Student: The target is an iron dependent repressor metal binding and dimerisation domain-containing protein from Pseudonocardia.

Target sequence: MSAVHTAVPTAGHLACRYLLVELFLVRVLDLTSQEARAEADALQHAVSERVLDRIDTLLGRPERDVRGEAIPRPEARWP

Starting antibody Fv: VH: QITLKESGPTLVKPTQTLTLTCTVSGFSLSLRSVHWIRQPPGKALEWLGVISSSGSAHYNAAFMSRLTITKDNSKNQVVLTMNNMDPVDTATYYCARRITDEADSVYWGQGTLVTVSS VL: DIQMTQSPSSLSASVGDRVTITCKASQDIDIDLAWYQQKPGKAPKLLIYDGSNRATGVPDRFSGSGYGTDFTFTISSLQPEDIATYFCQQDYNNKWTFGQGTKLEIK

This is the structural model for those sequences.
């Protein structure tokens, strides 16, 4: 049973948000790495958990970021 | 399968305008940028310019006064136009697509040699 | 613009040797560097992308490493079919720049 989550992002959760948005901007929207970093820095704080989950699903729940590094995942599912 | 193929004249006289077409397959020009690069015989690669998915073009400053890149998304074609050709412009011309995923080795066209001489 | 300085410009080695080629970027490009092999009359072939990832079908004797400004390409055991020019390319932004290339020959 999922707990009701009033989400205060942890460091791992924040890194996951940035990395997923960055990957989306590069792979789907065709931004360069330079452009994607600037945009992801701003967008990571604005994107809702619902939109981020849809981005994650669209990307195929990727294990690796634009650089090939592991995407840190929270152990619990986020709301 | 992603492919890119350059086509156009192989011989151009000095002062004439070169027009090359890159025909793409396996991806949409509305979603991906395409670059033009050339390589003079025995020399290093030179980046000429890019046309973005949105249709904005950007050029190497050394060529921008005589270079135009356009595209037609519905025809899967990117067109390079270079004015006032000179024998030093003799090169193999390539179109290429940026690597955006775990890559395979087919993101460059085969290239076309353009000779500029009387 | 981002300048790529590649060294050496040419290299001669024996079959089985370890070969190392370097590229230095004029500014931080994170890991956004690719290595290509080019044989005469052919288009460049991608070997390594994002600094260290082998492209599909590339033998594991080819490797890349580095981040930021300093990047290294290695052939662990040179084979006769590896005679080619090798060069790096940054794709950190949409104004691509290339190393000048390293011509590799077999002694």
């Amino acid at each position: 049973m999922s707990a009701v989550h009033t989400a205060v992002p942890t460091a791992g959760h924040l890194a996951c948000r940035y990395l997923l948005v960055e990957l989306f901007l590069v792979r789907v929207l065709d931004l360069t790495s330079q452009e994607a970093r600037a945009e992801a820095d701003a967008l990571q704080h604005a994107v809702s958990e619902r939109v981020l989950d849809r981005i994650d699903t669209l990307l195929g729940r990727p294990e690796r970021d634009v650089r090939g590094e592991a995407i840190p995942r929270p152990e619990a599912r986020w709301p | 399968q992603i492919t890119l193929k350059e086509s156009g004249p192989t011989l151009v006289k000095p002062t004439q305008t070169l027009t090359l077409t890159c025909t793409v397959s396996g991806f949409s020009l509305s979603l991906r940028s395409v670059h033009w690069i050339r390589q003079p015989p025995g020399k290093a690669l030179e980046w000429l310019g890019v046309i973005s998915s949105s249709g904005s073009a950007h050029y190497n400053a050394a060529f921008m006064s005589r270079l135009t890149i356009t595209k037609d998304n519905s025809k899967n074609q990117v067109v390079l136009t270079m004015n006032n050709m000179d024998p030093v412009d003799t090169a193999t011309y390539y179109c290429a697509r940026r690597i955006t995923d775990e890559a395979d080795s087919v993101y460059w066209g085969q290239g076309t040699l353009v000779t500029v001489s009387s | 613009d981002i300048q790529m300085t590649q060294s050496p410009s040419s290299l001669s080695a024996s079959v089985g040797d370890r070969v190392t080629i370097t590229c230095k970027a004029s500014q931080d490009i994170d890991i956004d560097l690719a290595w290509y092999q080019q044989k005469p009359g052919k288009a460049p072939k991608l070997l390594i992308y994002d600094g260290s990832n082998r492209a599909t079908g590339v033998p594991d004797r080819f490797s890349g490493s580095g981040y930021g400004t300093d990047f290294t390409f290695t052939i662990s055991s040179l084979q006769p079919e590896d005679i080619a020019t090798y060069f790096c390319q940054q794709d950190y932004n949409n104004k691509w720049t290339f190393g000048q290339g390293t011509k590799l020959e077999i002694k």

Tutor: All structures and binding outcomes here are predictions, with no experiments behind them.

Student: Numbering sequentially along the heavy chain (HC) and light chain (LC), HC Thr100 makes a backbone hydrogen bond to target Arg27, and LC Asn93 rests against target Gln34. Can the HC T100V + LC N93Q variant out-bind the starting template?

Tutor: No, it is predicted to fall short. No reliable pose emerges, so neither substitution can be singled out.

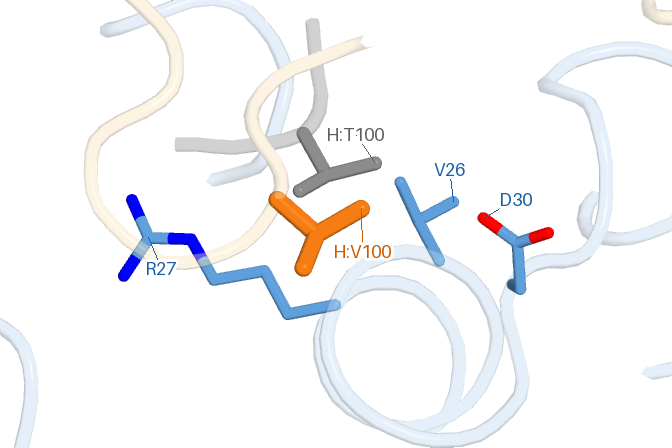
HC T100V overlaid on the template's pose near target Val26, Arg27 and Asp30, with the old side chain gray, the new orange and target residues blue. Throughout, dashed lines are the polar contacts of just the one model drawn; the description keeps to bonds found in a majority of the models.

Student: If LC N93T were made at that Gln34 contact, would binding suffer?

Tutor: No, predicted binding would actually improve, and this becomes the template. Threonine still lies against target Gln34, where its branched shape may fit better. HC Arg98 loses its packing with target Asp30, and HC Thr100 its bond to target Arg27.

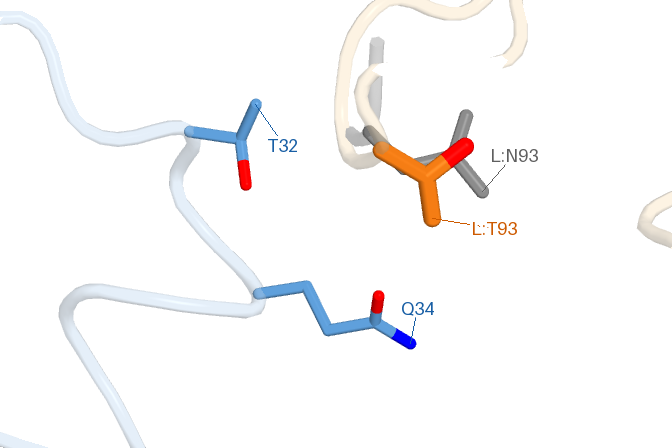
LC N93T with target Thr32 and Gln34.

Student: HC Arg32 hydrogen-bonds to the backbone of target Arg27, and LC Ile31 leans on target Arg67. Up, down, or flat: binding after HC R32N + LC I31Q?

Tutor: Sharply down in the prediction, with no dependable pose. Asparagine may be too short for that bond, or glutamine too polar for the packing.

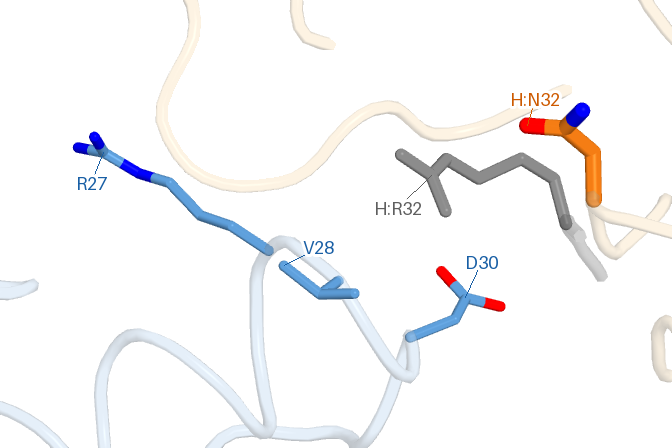
HC R32N overlaid on the template's pose near target Arg27, Val28 and Asp30.

Student: LC Asp32 hydrogen-bonds to target Ser33. Can LC D32N out-bind the template?

Tutor: No, it is predicted to fall far short, and its placement is uncertain. Asparagine is similar in size, which suggests that aspartate's charge or stronger hydrogen-bond acceptance matters.

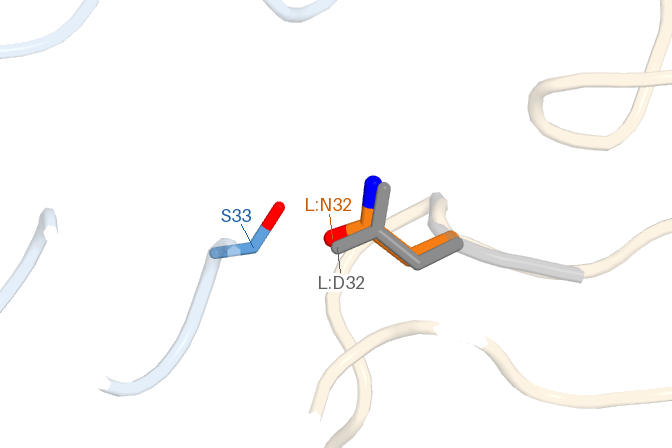
LC D32N overlaid on the template's pose near target Ser33.

Student: HC Asp101 has no consistent contact, while LC Asp30 forms salt bridges with target Arg37 and Arg67 and packs against the latter. Would binding suffer with HC D101P + LC D30E?

Tutor: No, it is expected to improve, and both join the template. Proline grazes target Arg27, and glutamate keeps the aspartate's contacts. Proline may stiffen its loop, or the longer acid may reach the arginines more easily.

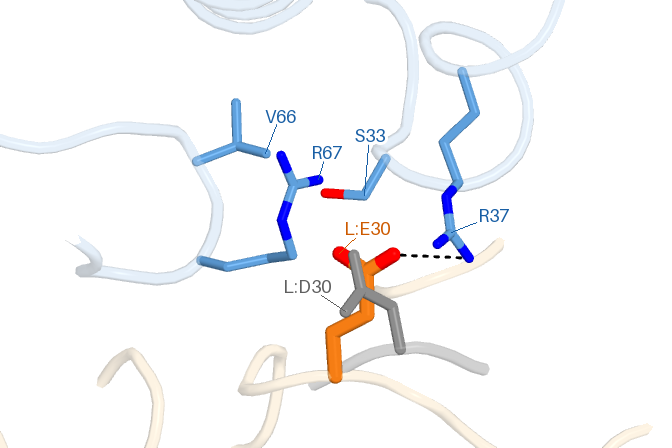
LC D30E with target Ser33, Arg37, Val66 and Arg67.

Student: HC Ser53 has no regular partner, and LC Asp91 just brushes target Thr32. Up, down, or flat after HC S53T + LC D91S?

Tutor: Up, by prediction, so both are kept. HC Thr53 lightly touches target Leu29 and Asp30, and LC Ser91 still brushes Thr32. HC Arg98 regains its packing with target Asp30, and LC Asn94 gains a hydrogen bond to target Glu35. The benefit may thus be indirect, from either substitution.

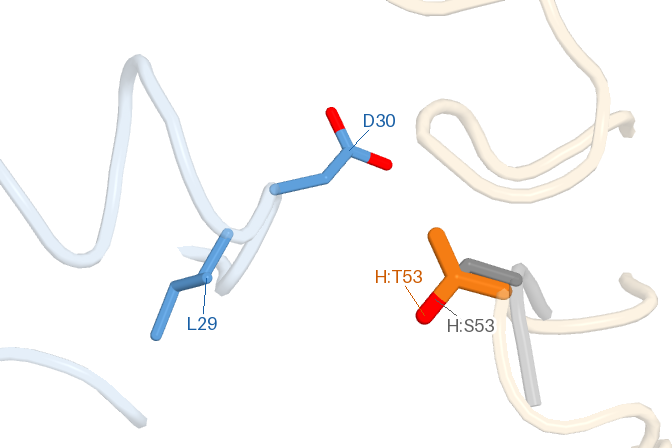
HC S53T with target Leu29 and Asp30.

Student: LC Glu30 pairs with target Arg37 and Arg67. LC Tyr92 lies against target Ser33 and Gln34, its backbone bonding to Thr32 and Gln34. Can LC E30S + Y92H out-bind the template?

Tutor: No, modelled binding falls far short. Serine only skims Arg67, while histidine keeps just the Ser33 packing and Gln34 backbone bond. The recently gained HC Arg98 and LC Asn94 contacts also vanish. The lost salt bridges probably matter, though histidine may share the blame.

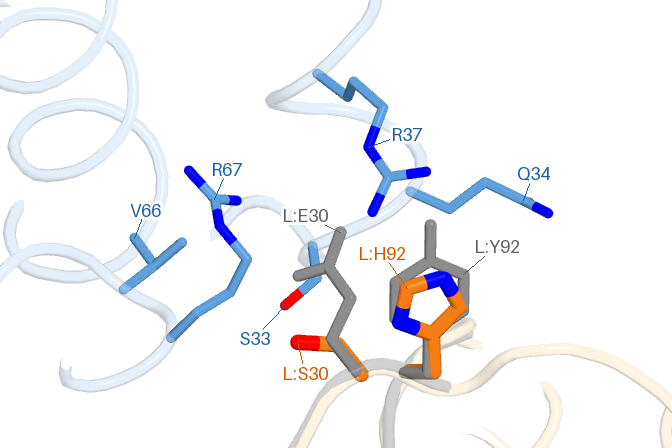
LC E30S + Y92H with target Ser33, Gln34, Arg37 and Arg67.

Student: LC Asn94 hydrogen-bonds to target Glu35. If LC N94S were made, would binding suffer?

Tutor: Yes, predicted binding would suffer badly, with no trustworthy pose. Serine may be too short to reach the glutamate.

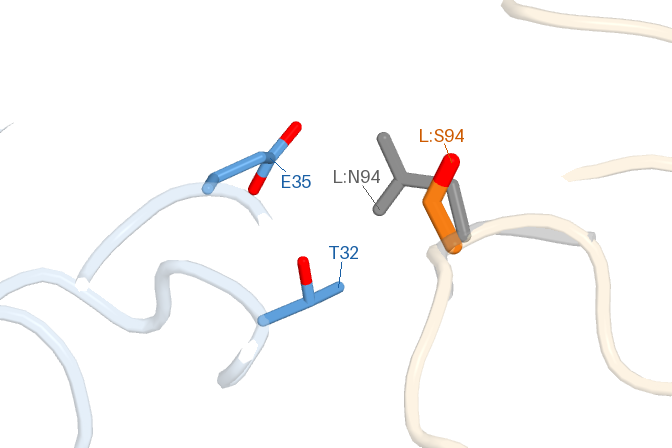
LC N94S overlaid on the template's pose near target Thr32 and Glu35.

Student: LC Lys95 makes no lasting target contact. Up, down, or flat after LC K95R?

Tutor: Far down, as computed. Arginine finds no partner either, but neighboring LC Asn94 loses its bond to target Glu35. The bulkier group may disturb the loop, though direct contacts offer no explanation.

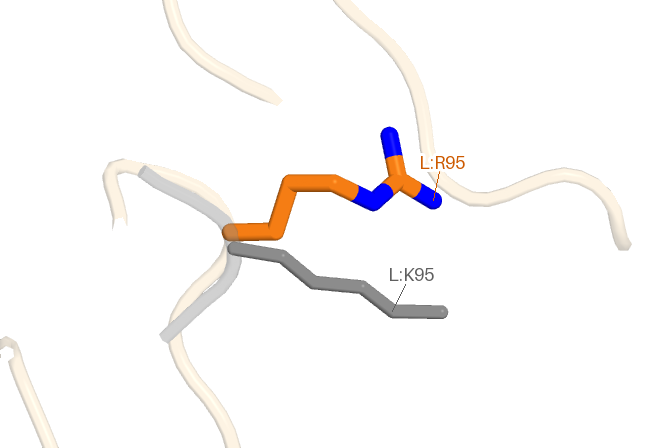
LC K95R, with no target residue close enough to draw.

Student: HC Ser52 also lacks a stable contact. Can HC S52K out-bind the template?

Tutor: Yes, the prediction says it can, and it becomes the template. Lysine forms a salt bridge with target Glu35, and HC Arg98 now presses against target Val26. A long, positive side chain likely reaches an acid that serine cannot.

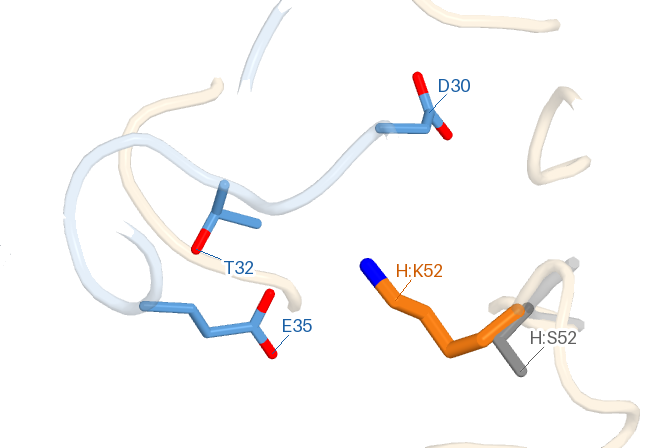
HC S52K with target Asp30, Thr32 and Glu35.

Student: HC Leu31 has glancing contact with target Val28 and Asp30. Would binding suffer with HC L31K?

Tutor: No, it is predicted to hold about steady, and the template stays. Lysine touches both just as lightly, while HC Arg98 loses its Val26 packing. Without a salt bridge, the added charge seems to offer little.

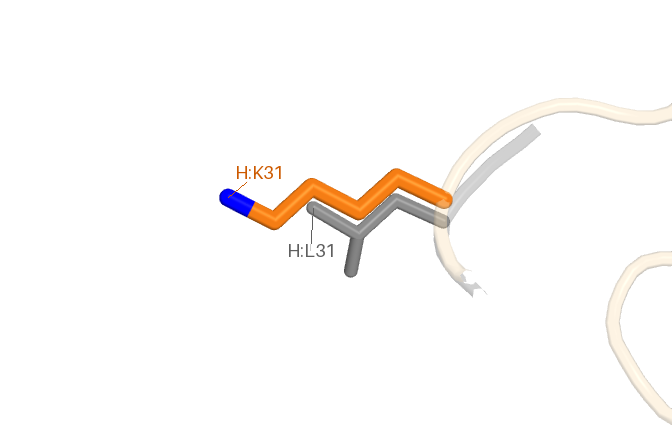
HC L31K, with no target residue drawn.

Student: Back to LC Asp32 and its hydrogen bond to target Ser33. Up, down, or flat after LC D32M?

Tutor: Down, in the model. Methionine trades that bond for packing against target Ser33 and Val66. With asparagine also scoring below its template, the carboxylate itself appears valuable.

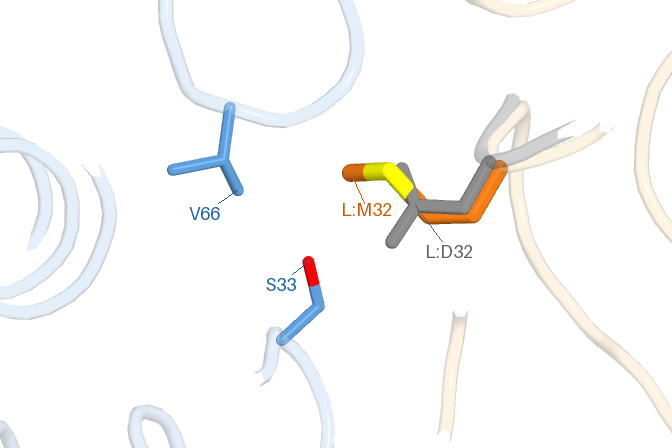
LC D32M with target Ser33 and Val66.

Student: LC Ser91 grazes target Thr32, and LC Thr93 sits against target Gln34. Can LC S91L + T93N out-bind the template?

Tutor: No, it is expected to fall short. Leucine has no consistent contact, asparagine still meets Gln34, and HC Arg98 loses its Val26 packing. Undoing the earlier threonine gain probably contributes; leucine's share is unclear.

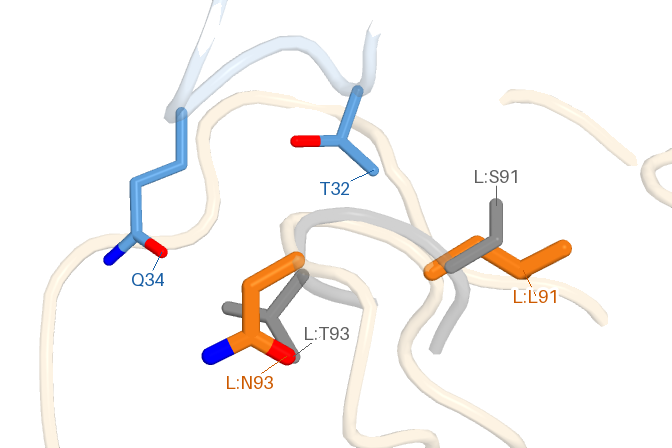
LC S91L + T93N with target Thr32 and Gln34.

Student: HC Leu31 brushes target Val28 and Asp30, and HC Thr53 brushes target Leu29 and Asp30. If HC L31K + T53V were made, would binding suffer?

Tutor: No, computed binding would stay about level, so neither is adopted. The same light contacts persist, suggesting that threonine's hydroxyl is dispensable here.

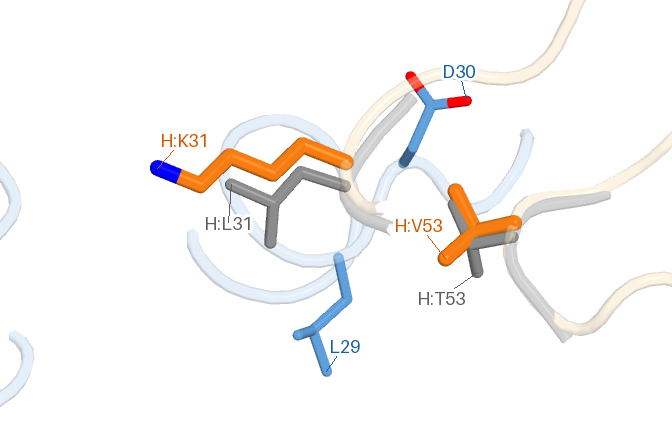
HC L31K + T53V with target Leu29 and Asp30.

Student: HC Arg32 bonds to the backbone of target Arg27 and now also forms a salt bridge with target Asp30. LC Asn94 bonds to target Glu35. Up, down, or flat after HC R32F + LC N94D?

Tutor: Steeply down, by prediction. Phenylalanine merely grazes Asp30, aspartate puts a negative charge beside Glu35, and HC Arg98 loses its Val26 packing. Lost polar bonds and charge repulsion could both contribute.

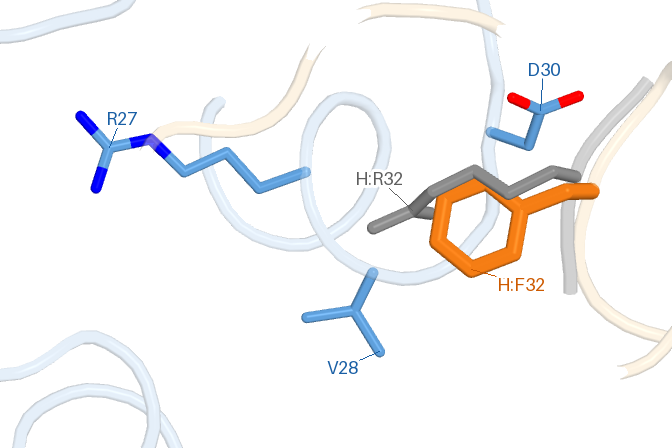
HC R32F with target Arg27, Val28 and Asp30.

Student: Which design comes out best?

Tutor: The one carrying HC S52K + S53T + D101P and LC D30E + D91S + N93T. It is predicted to bind far better than the start, with moderate confidence in its interface.

Its sequence: VH: QITLKESGPTLVKPTQTLTLTCTVSGFSLSLRSVHWIRQPPGKALEWLGVIKTSGSAHYNAAFMSRLTITKDNSKNQVVLTMNNMDPVDTATYYCARRITPEADSVYWGQGTLVTVSS VL: DIQMTQSPSSLSASVGDRVTITCKASQDIEIDLAWYQQKPGKAPKLLIYDGSNRATGVPDRFSGSGYGTDFTFTISSLQPEDIATYFCQQSYTNKWTFGQGTKLEIK

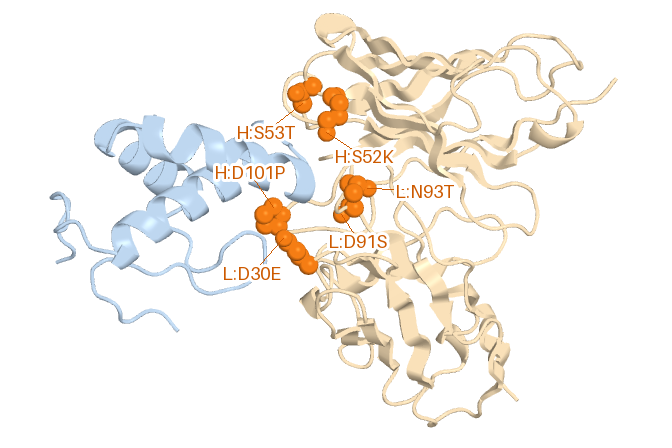
The final complex, with the target pale blue, the binder pale orange and the substituted side chains as orange spheres.

Student: What does this target want from a binder?

Tutor: The predictions favor matching its charges. Target Asp30 pairs with HC Arg32 and Arg98, which also bond to the target backbone at Arg27 and Val26, respectively. Target Glu35 takes a long positive side chain, HC Lys52, and a neutral hydrogen-bond donor, LC Asn94. Target Arg37 and Arg67 pair with an acid, LC Glu30, while target Ser33 prefers the carboxylate of LC Asp32.

Packing completes the modelled interface: LC Tyr92 against target Ser33 and Gln34, compact LC Thr93 against target Gln34, LC Ile31 and Tyr67 against target Arg67, and HC Pro101 against target Arg27. HC positions 31 and 53 tolerate the alternatives tried in the later variants.

The predictions disfavor neutralizing LC Asp32, shortening LC Asn94, or swapping LC Lys95 for arginine, conservative as those changes look. Paired substitutions also argue, less directly, against removing the charges of HC Arg32 or LC Glu30, or placing an acid beside target Glu35.